# Reading a nanobody interface on a DUF3237 protein

The surface this nanobody covers is made mostly of beta strands, with a few loop residues, and mixes nonpolar side chains with glycines and polar or charged groups. It belongs to the target, a DUF3237 domain-containing protein from Actinomycetota.

Target sequence: MPTLTSLCTIVVTLDFTPIGKVGTGLRIDVPFSGVATSSHWDGERPVEGVDYVTIDGNGIQQLDIRGRIGTGKEVVSYRAVGRGNEAGPMELLVFETANEELAHLNSTIAVAVGSVDGNQLTLDVSAVER

Starting nanobody: DVQLVESGGGLVQPGGSLRLSCAASGFTDDIPLMGWFRQAPGKEREFIGAIFWDAGATYYADSEQGRFTISRDNSKNTLYLQMNSLRPEDTAVYYCAKANQNSIYFLSESVYDYWGQGTLVTVSS

Predicted complex (target, then binder):
Amino acid sequence: MPTLTSLCTIVVTLDFTPIGKVGTGLRIDVPFSGVATSSHWDGERPVEGVDYVTIDGNGIQQLDIRGRIGTGKEVVSYRAVGRGNEAGPMELLVFETANEELAHLNSTIAVAVGSVDGNQLTLDVSAVER
Amino acid sequence: DVQLVESGGGLVQPGGSLRLSCAASGFTDDIPLMGWFRQAPGKEREFIGAIFWDAGATYYADSEQGRFTISRDNSKNTLYLQMNSLRPEDTAVYYCAKANQNSIYFLSESVYDYWGQGTLVTVSS
Repeated sequence: MPTLTSLCTIVVTLDFTPIGKVGTGLRIDVPFSGVATSSHWDGERPVEGVDYVTIDGNGIQQLDIRGRIGTGKEVVSYRAVGRGNEAGPMELLVFETANEELAHLNSTIAVAVGSVDGNQLTLDVSAVER
Repeated sequence: DVQLVESGGGLVQPGGSLRLSCAASGFTDDIPLMGWFRQAPGKEREFIGAIFWDAGATYYADSEQGRFTISRDNSKNTLYLQMNSLRPEDTAVYYCAKANQNSIYFLSESVYDYWGQGTLVTVSS
């Protein structure tokens, strides 16, 4: 059984740009910005990105995310895929960084469970470990 | 004091059409998101469809199978539901709802902050 180890908490504010009904469903671009906190670093690191959402014919939110945590030499890019519903999103994340101290993230797979209150999303992100 | 007032309900024969209206008033902010819900006797309230007001983008629940159309008149702050090919199982109280913010969770009742009192639609031969 793989184990989950807490990696960070992401708190972001969501913005919405409806694209409209297309062949795959209702398309919405959801820019977000906020902060990430973790026991692995001091204080808050900025988070920015976009979720390219498709809501399919069954009302399931198909999530496709490109985001960044931190800035400058500490920046980490991530990609996420996920599913969302009334309870909030669940996501699978992978990371890329050139930072040597964070290089272990380049081989890390993470999962996240989120909750939404209005336009604020809180995501608890955990690394998957053997 | 925000008010949503539905109108246009009534008795209609199977196969008929009705157009529901929802007049929105009493707020100073723009309308970001509105939706239509219905509640049949003895059932939980269910989502029909929603509109992101500024963009005019609409989403419909699969249960209506293309028979319903949502539109709005921005100059009158009025939401419409055009219902065609009505069936006895469409008999319900129809509610409009308004959220204070856009949300991708618009299928959930919990994102809507204001609700009308409802208008009864009866489909009966």

All structures and binding outcomes here come from computation rather than measurement. Residues are numbered sequentially along each chain, not by an antibody scheme. Each candidate makes one swap in a binding loop (CDR) of the working design, the best nanobody so far, and is compared with it.

## 1. What does Ser103Phe do in CDR3?

Result: The predicted effect is neutral, so the start remains the working design. Neither the small serine nor the bulky phenylalanine version can be placed reliably on the target.

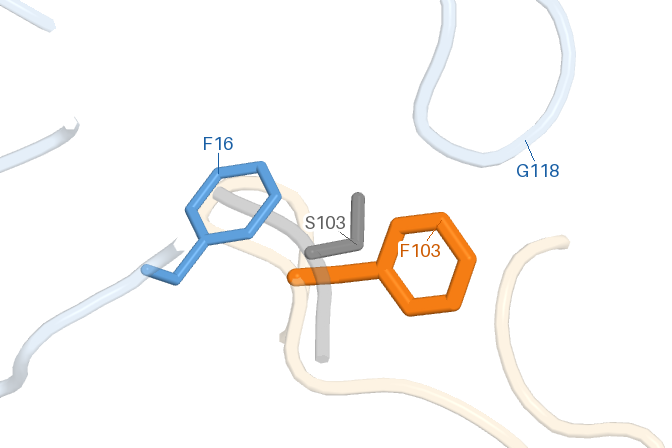
Ser103Phe near target Phe16 and Gly118, with the old side chain gray, the new one orange and target residues blue. Each close-up shows one of several predicted models, with close polar atoms joined by dashes; the text follows the consensus of the predictions, so the two can differ.

## 2. How does Ile104Phe fare in CDR3?

Result: It performs about the same in silico and is set aside. With an aromatic ring replacing the branched side chain, the binding arrangement stays uncertain.

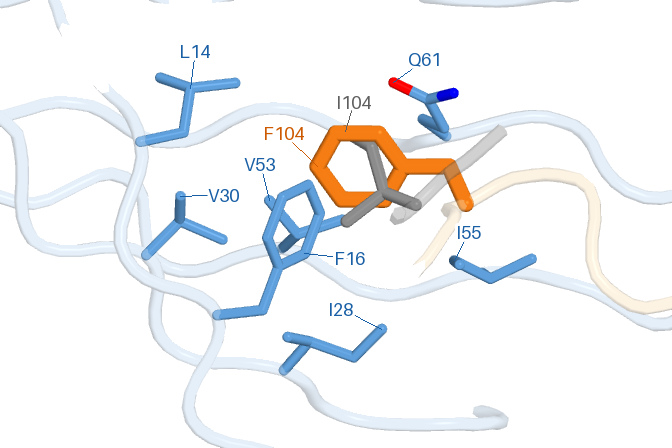
Ile104Phe with target Phe16, Ile28, Val53 and Gln61.

## 3. Does Tyr59Lys in CDR2 matter?

Result: No change in affinity is expected, and tyrosine stays. Exchanging its ring for a flexible, positively charged chain yields no dependable contacts to interpret.

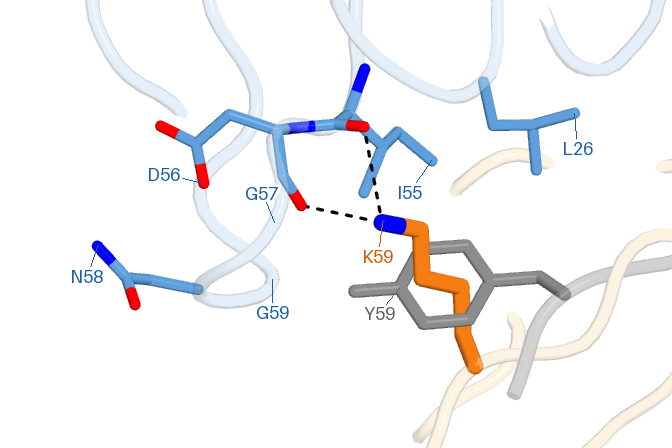
Tyr59Lys with target Leu26, Ile55 and Gly59.

## 4. What follows from Tyr105Trp in CDR3?

Result: The candidate roughly matches the start in silico and is dropped. The larger ring leaves the nanobody's position unresolved.

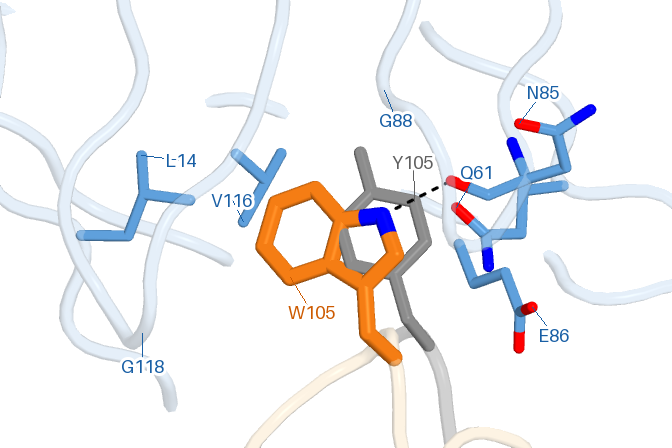
Tyr105Trp with target Leu14, Gly88 and Val116.

## 5. What does Phe52Met change in CDR2?

Result: Its predicted effect is neutral, and phenylalanine remains. Methionine is also nonpolar, though more flexible, and neither gives a trustworthy complex.

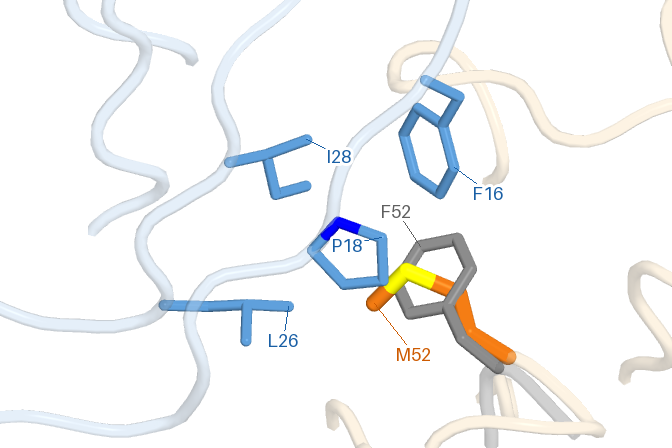
Phe52Met with target Phe16, Pro18, Leu26 and Ile28.

## 6. How does Ser103Ala compare in CDR3?

Result: Expected affinity is about the same, so the working design stands. Removing the hydroxyl does not settle where the nanobody sits.

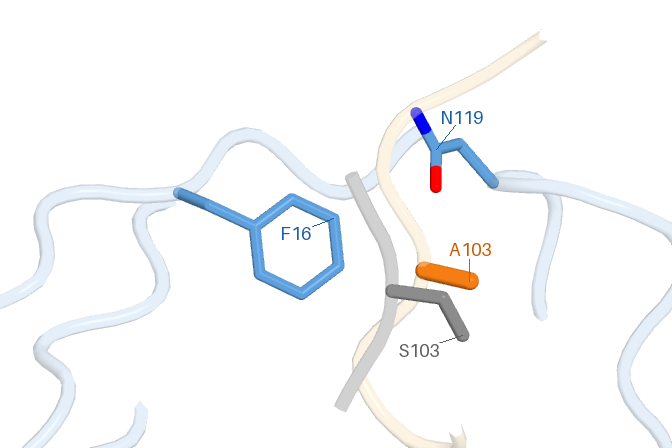
Ser103Ala with target Phe16 and Asn119.

## 7. What happens with Ala55Trp in CDR2?

Result: The swap is expected to enhance affinity and enters the working design. The nanobody now has a credible placement, with its Trp55 against target Phe16, Pro18, Leu26 and Ile28. The broad indole ring probably anchors it by covering a nonpolar patch that alanine's methyl group cannot span.

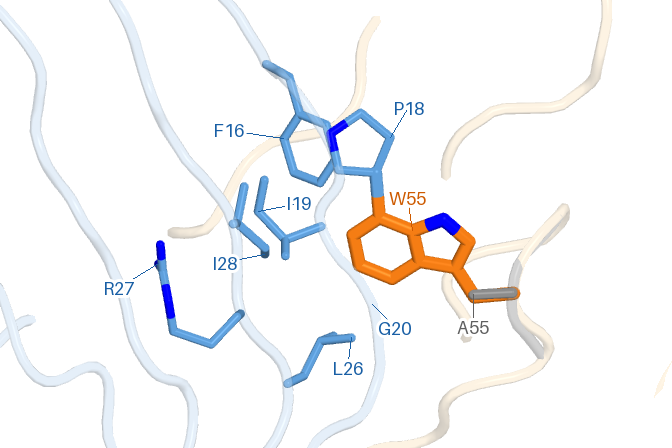
Ala55Trp, with the old binder overlaid on the new pose, beside target Phe16, Pro18, Leu26 and Ile28.

## 8. Does Ala57Ser in CDR2 make a difference?

Result: The predicted effect is neutral, and alanine stays. It only grazes target Leu26, while the more polar serine finds no consistent partner. Binder Trp55 also loses contact with target Leu26 and Ile28, at no evident cost.

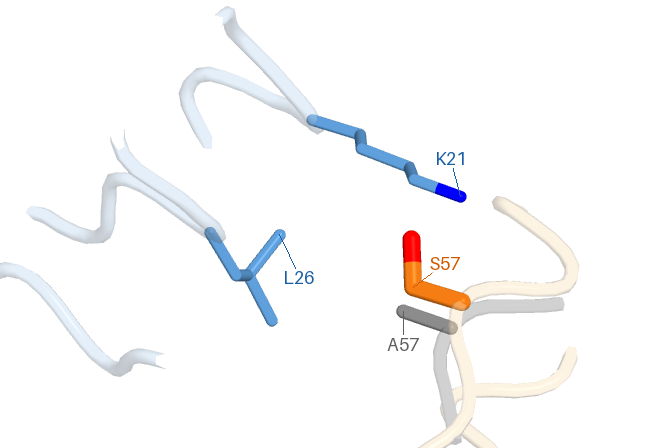
Ala57Ser with target Lys21 and Leu26.

## 9. How does Gln101His fare in CDR3?

Result: It outperforms the working design in silico and is carried forward. Glutamine touches target Asn119 and hydrogen-bonds to it; histidine keeps the contact without the bond. Binder Tyr105 also parts from target Gly88. These changes do not explain the gain.

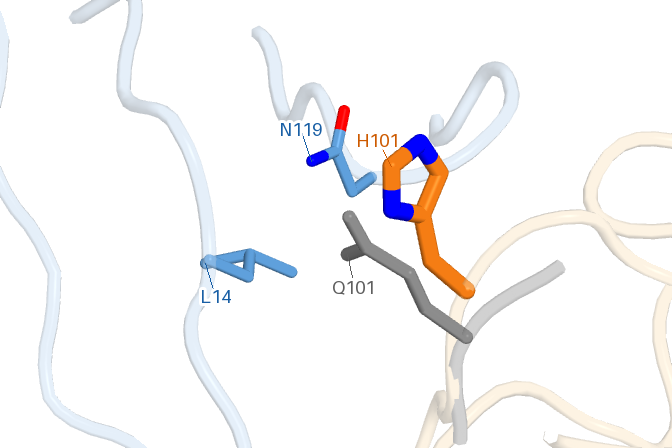
Gln101His with target Leu14 and Asn119.

## 10. What does Tyr59Phe do in CDR2?

Result: Affinity is expected to hold steady, and the swap is not adopted. Both rings rest against target Ile55. Phenylalanine also reaches target Leu26, and binder Tyr105 regains target Gly88. The hydroxyl at position 59 appears dispensable in this design.

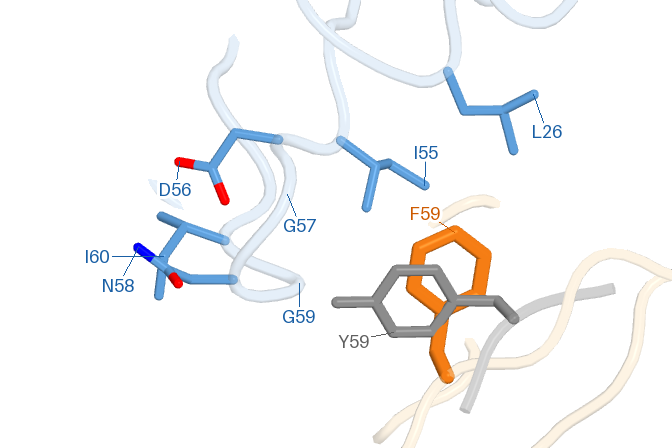
Tyr59Phe with target Leu26, Ile55 and Gly59.

## 11. What follows from Ser103Asp in CDR3?

Result: The predicted effect is strongly negative, so serine is retained. It lightly brushes target Phe16, whereas with aspartate the nanobody can no longer be placed reliably. A negative charge may be costly beside this nonpolar ring, where it would have to give up water.

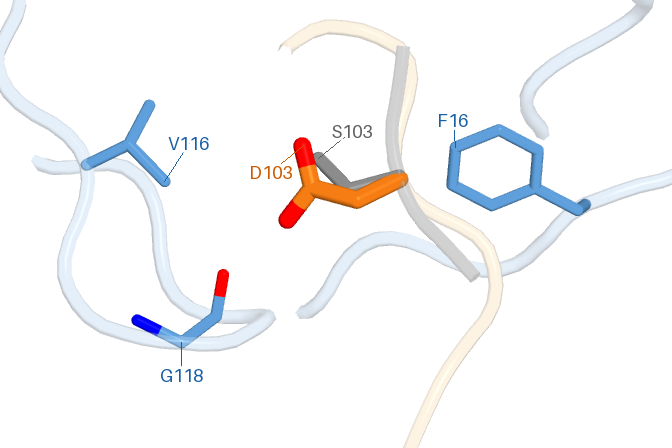
Ser103Asp with target Phe16, Val116 and Gly118.

## 12. How does Ile104Arg compare in CDR3?

Result: This swap is expected to reduce affinity sharply and is discarded. Isoleucine nestles among target Phe16, Ile28, Val53 and Gln61, and its backbone hydrogen-bonds to that glutamine. With arginine, no dependable complex emerges. Its long, charged side chain probably suits this largely hydrophobic site poorly.

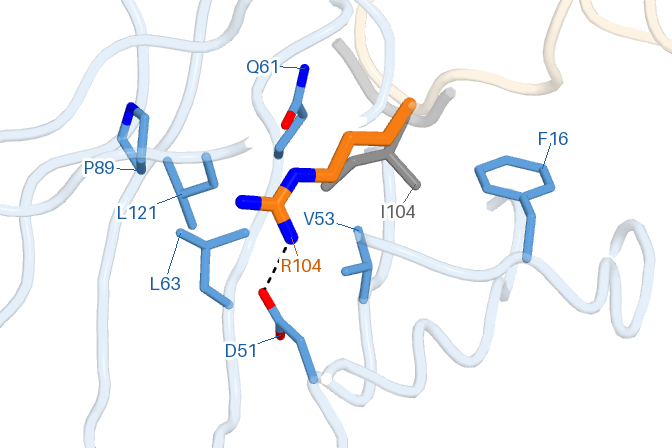
Ile104Arg with target Phe16, Val53, Gln61 and Leu63.

## 13. What does Tyr105Ile change in CDR3?

Result: The candidate underperforms in silico, and tyrosine stays. Its ring lies against target Leu14, Pro89 and Val116; isoleucine meets target Glu86 instead, and the nanobody shifts. Among other rearrangements, binder Trp55 loses target Leu26 and binder Ile104 loses target Ile28. The shorter side chain seems unable to bridge the same patch.

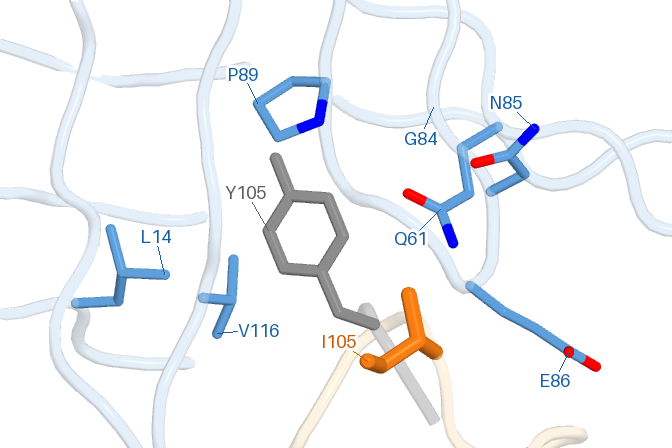
Tyr105Ile with target Leu14, Glu86, Pro89 and Val116.

## 14. What happens with Tyr105Leu in CDR3?

Result: The predicted effect is negative, and the working design is unchanged. Leucine keeps target Val116 but trades Leu14 and Pro89 for Asn85. Hydrogen bonds from binder Ser108 and Ser110 to the target backbone, at Glu86 and Val116 respectively, also disappear. Together, the two aliphatic swaps suggest that hydrophobicity alone cannot replace tyrosine's reach and flat shape.

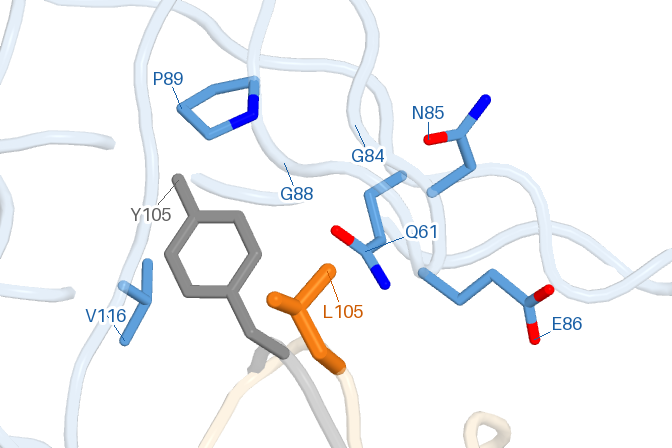
Tyr105Leu with target Asn85, Pro89 and Val116.

## 15. Does Leu107Arg in CDR3 matter?

Result: It is expected to enhance affinity greatly and joins the working design. Arginine preserves leucine's contact with target Glu86 and adds a hydrogen bond to the backbone of target Gly59. That bond, and a positive charge near glutamate, plausibly account for the gain.

Other contacts move too. Binder Phe52 exchanges target Phe16 for Ile28 and Ile55, binder Trp55 gains target Lys21, and binder His101 loses target Asn119.

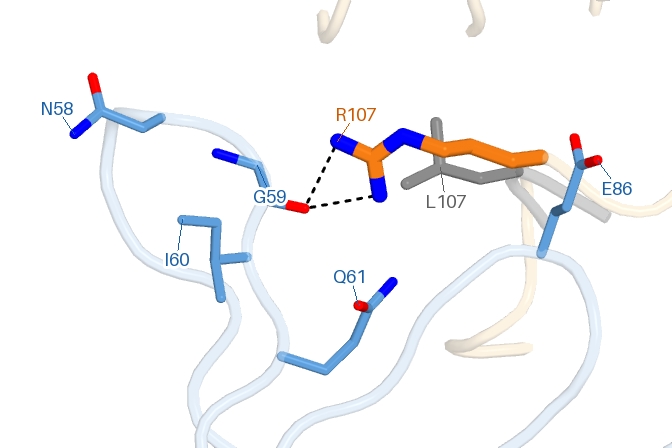
Leu107Arg with target Gly59, Gln61 and Glu86.

## 16. How does Tyr59Met fare in CDR2?

Result: It underperforms by a wide margin in silico and is dropped. Tyrosine covers target Ile55 and Gly59, while methionine touches target Leu26 instead. Binder Phe52 loses target Ile55, and binder Trp55 loses target Lys21 and Leu26. Since phenylalanine is tolerated in candidate 10, the ring probably matters; the neutral lysine swap, made without a reliable placement, says little either way.

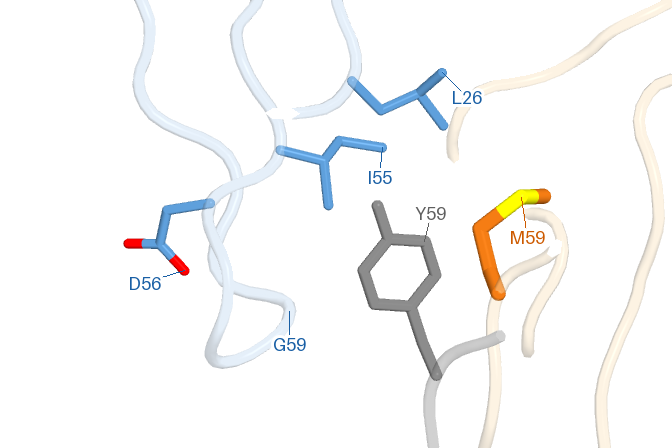
Tyr59Met with target Leu26, Ile55 and Gly59.

## 17. What does Trp55Ala do in CDR2?

Result: The predicted effect is strongly negative, so tryptophan remains. Its ring spans target Pro18, Gly20, Lys21 and Leu26, whereas alanine makes no lasting contact. The nanobody moves, and its Ile104 loses target Val53 and Ile55. This supports an anchoring role for binder Trp55, even with Arg107 present.

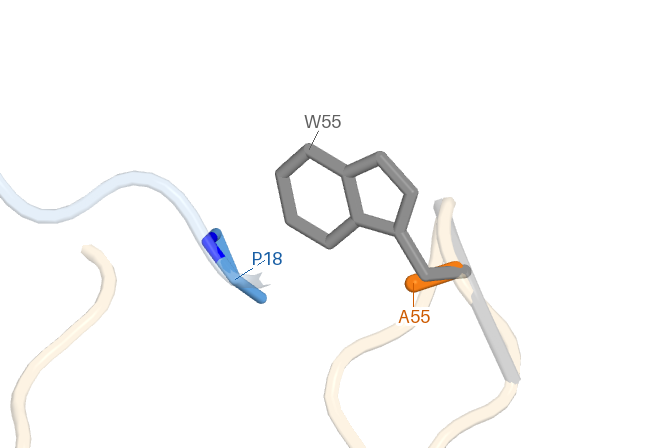
Trp55Ala, with the old binder overlaid on the new pose, beside target Pro18.

## 18. What follows from Ile104Leu in CDR3?

Result: The swap is expected to reduce affinity greatly, and isoleucine stays. Both isomers contact target Ile28, Val30, Val53, Ile55 and Gln61 and make the same backbone hydrogen bond; leucine even adds target Phe16. These contacts alone do not explain the drop. Different branching may disturb the neighbours, as binder Trp55, Ser103 and Tyr105 lose target Lys21, Phe16 and Leu14, respectively.

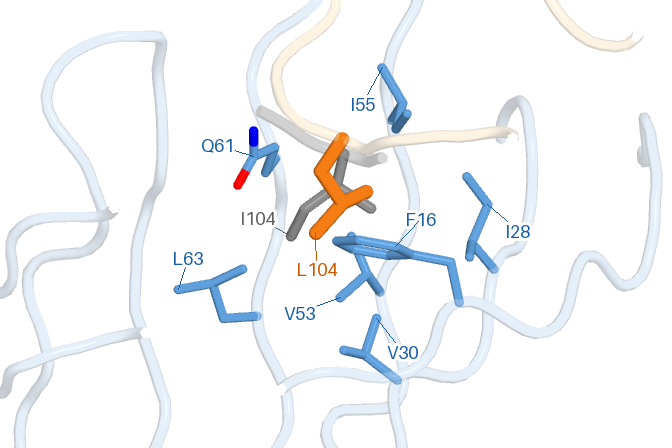
Ile104Leu with target Phe16, Ile28, Val30, Val53, Ile55 and Gln61.

## Which design ranks highest?

Candidate 15, carrying Ala55Trp, Gln101His and Leu107Arg, is the overall best. It far outperforms the start in silico, and its interface is modelled with confidence.

Final nanobody: DVQLVESGGGLVQPGGSLRLSCAASGFTDDIPLMGWFRQAPGKEREFIGAIFWDWGATYYADSEQGRFTISRDNSKNTLYLQMNSLRPEDTAVYYCAKANHNSIYFRSESVYDYWGQGTLVTVSS

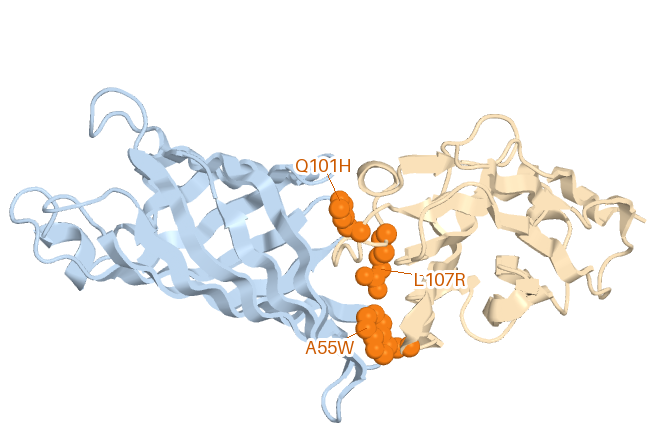
The final complex, with the target pale blue, the binder pale orange and side chains that differ from the start as orange spheres.

## What does this target want from a binder?

The predictions favor aromatic side chains in CDR2 over the target's strands. Binder Trp55 covers the patch around target Pro18 and Leu26, binder Phe52 meets target Leu26, Ile28 and Ile55, and a ring at binder position 59 lies against target Ile55.

In CDR3, they favor isoleucine at 104 for the hydrophobic site around target Val53, tyrosine at 105 across target Leu14, Pro89 and Val116, and arginine at 107 by target Gly59 and Glu86. A small, uncharged residue suits binder position 103, and binder Ser110 hydrogen-bonds to the backbone of target Gly118. Histidine is preferred at binder position 101, for unclear reasons.

The predictions argue against shrinking the binder's Trp55 to alanine, placing aspartate at 103 or arginine at 104, and replacing the rings at 59 or 105 with nonaromatic chains. At 104 even leucine is disfavored, which suggests that this surface needs matching shape as well as nonpolar chemistry.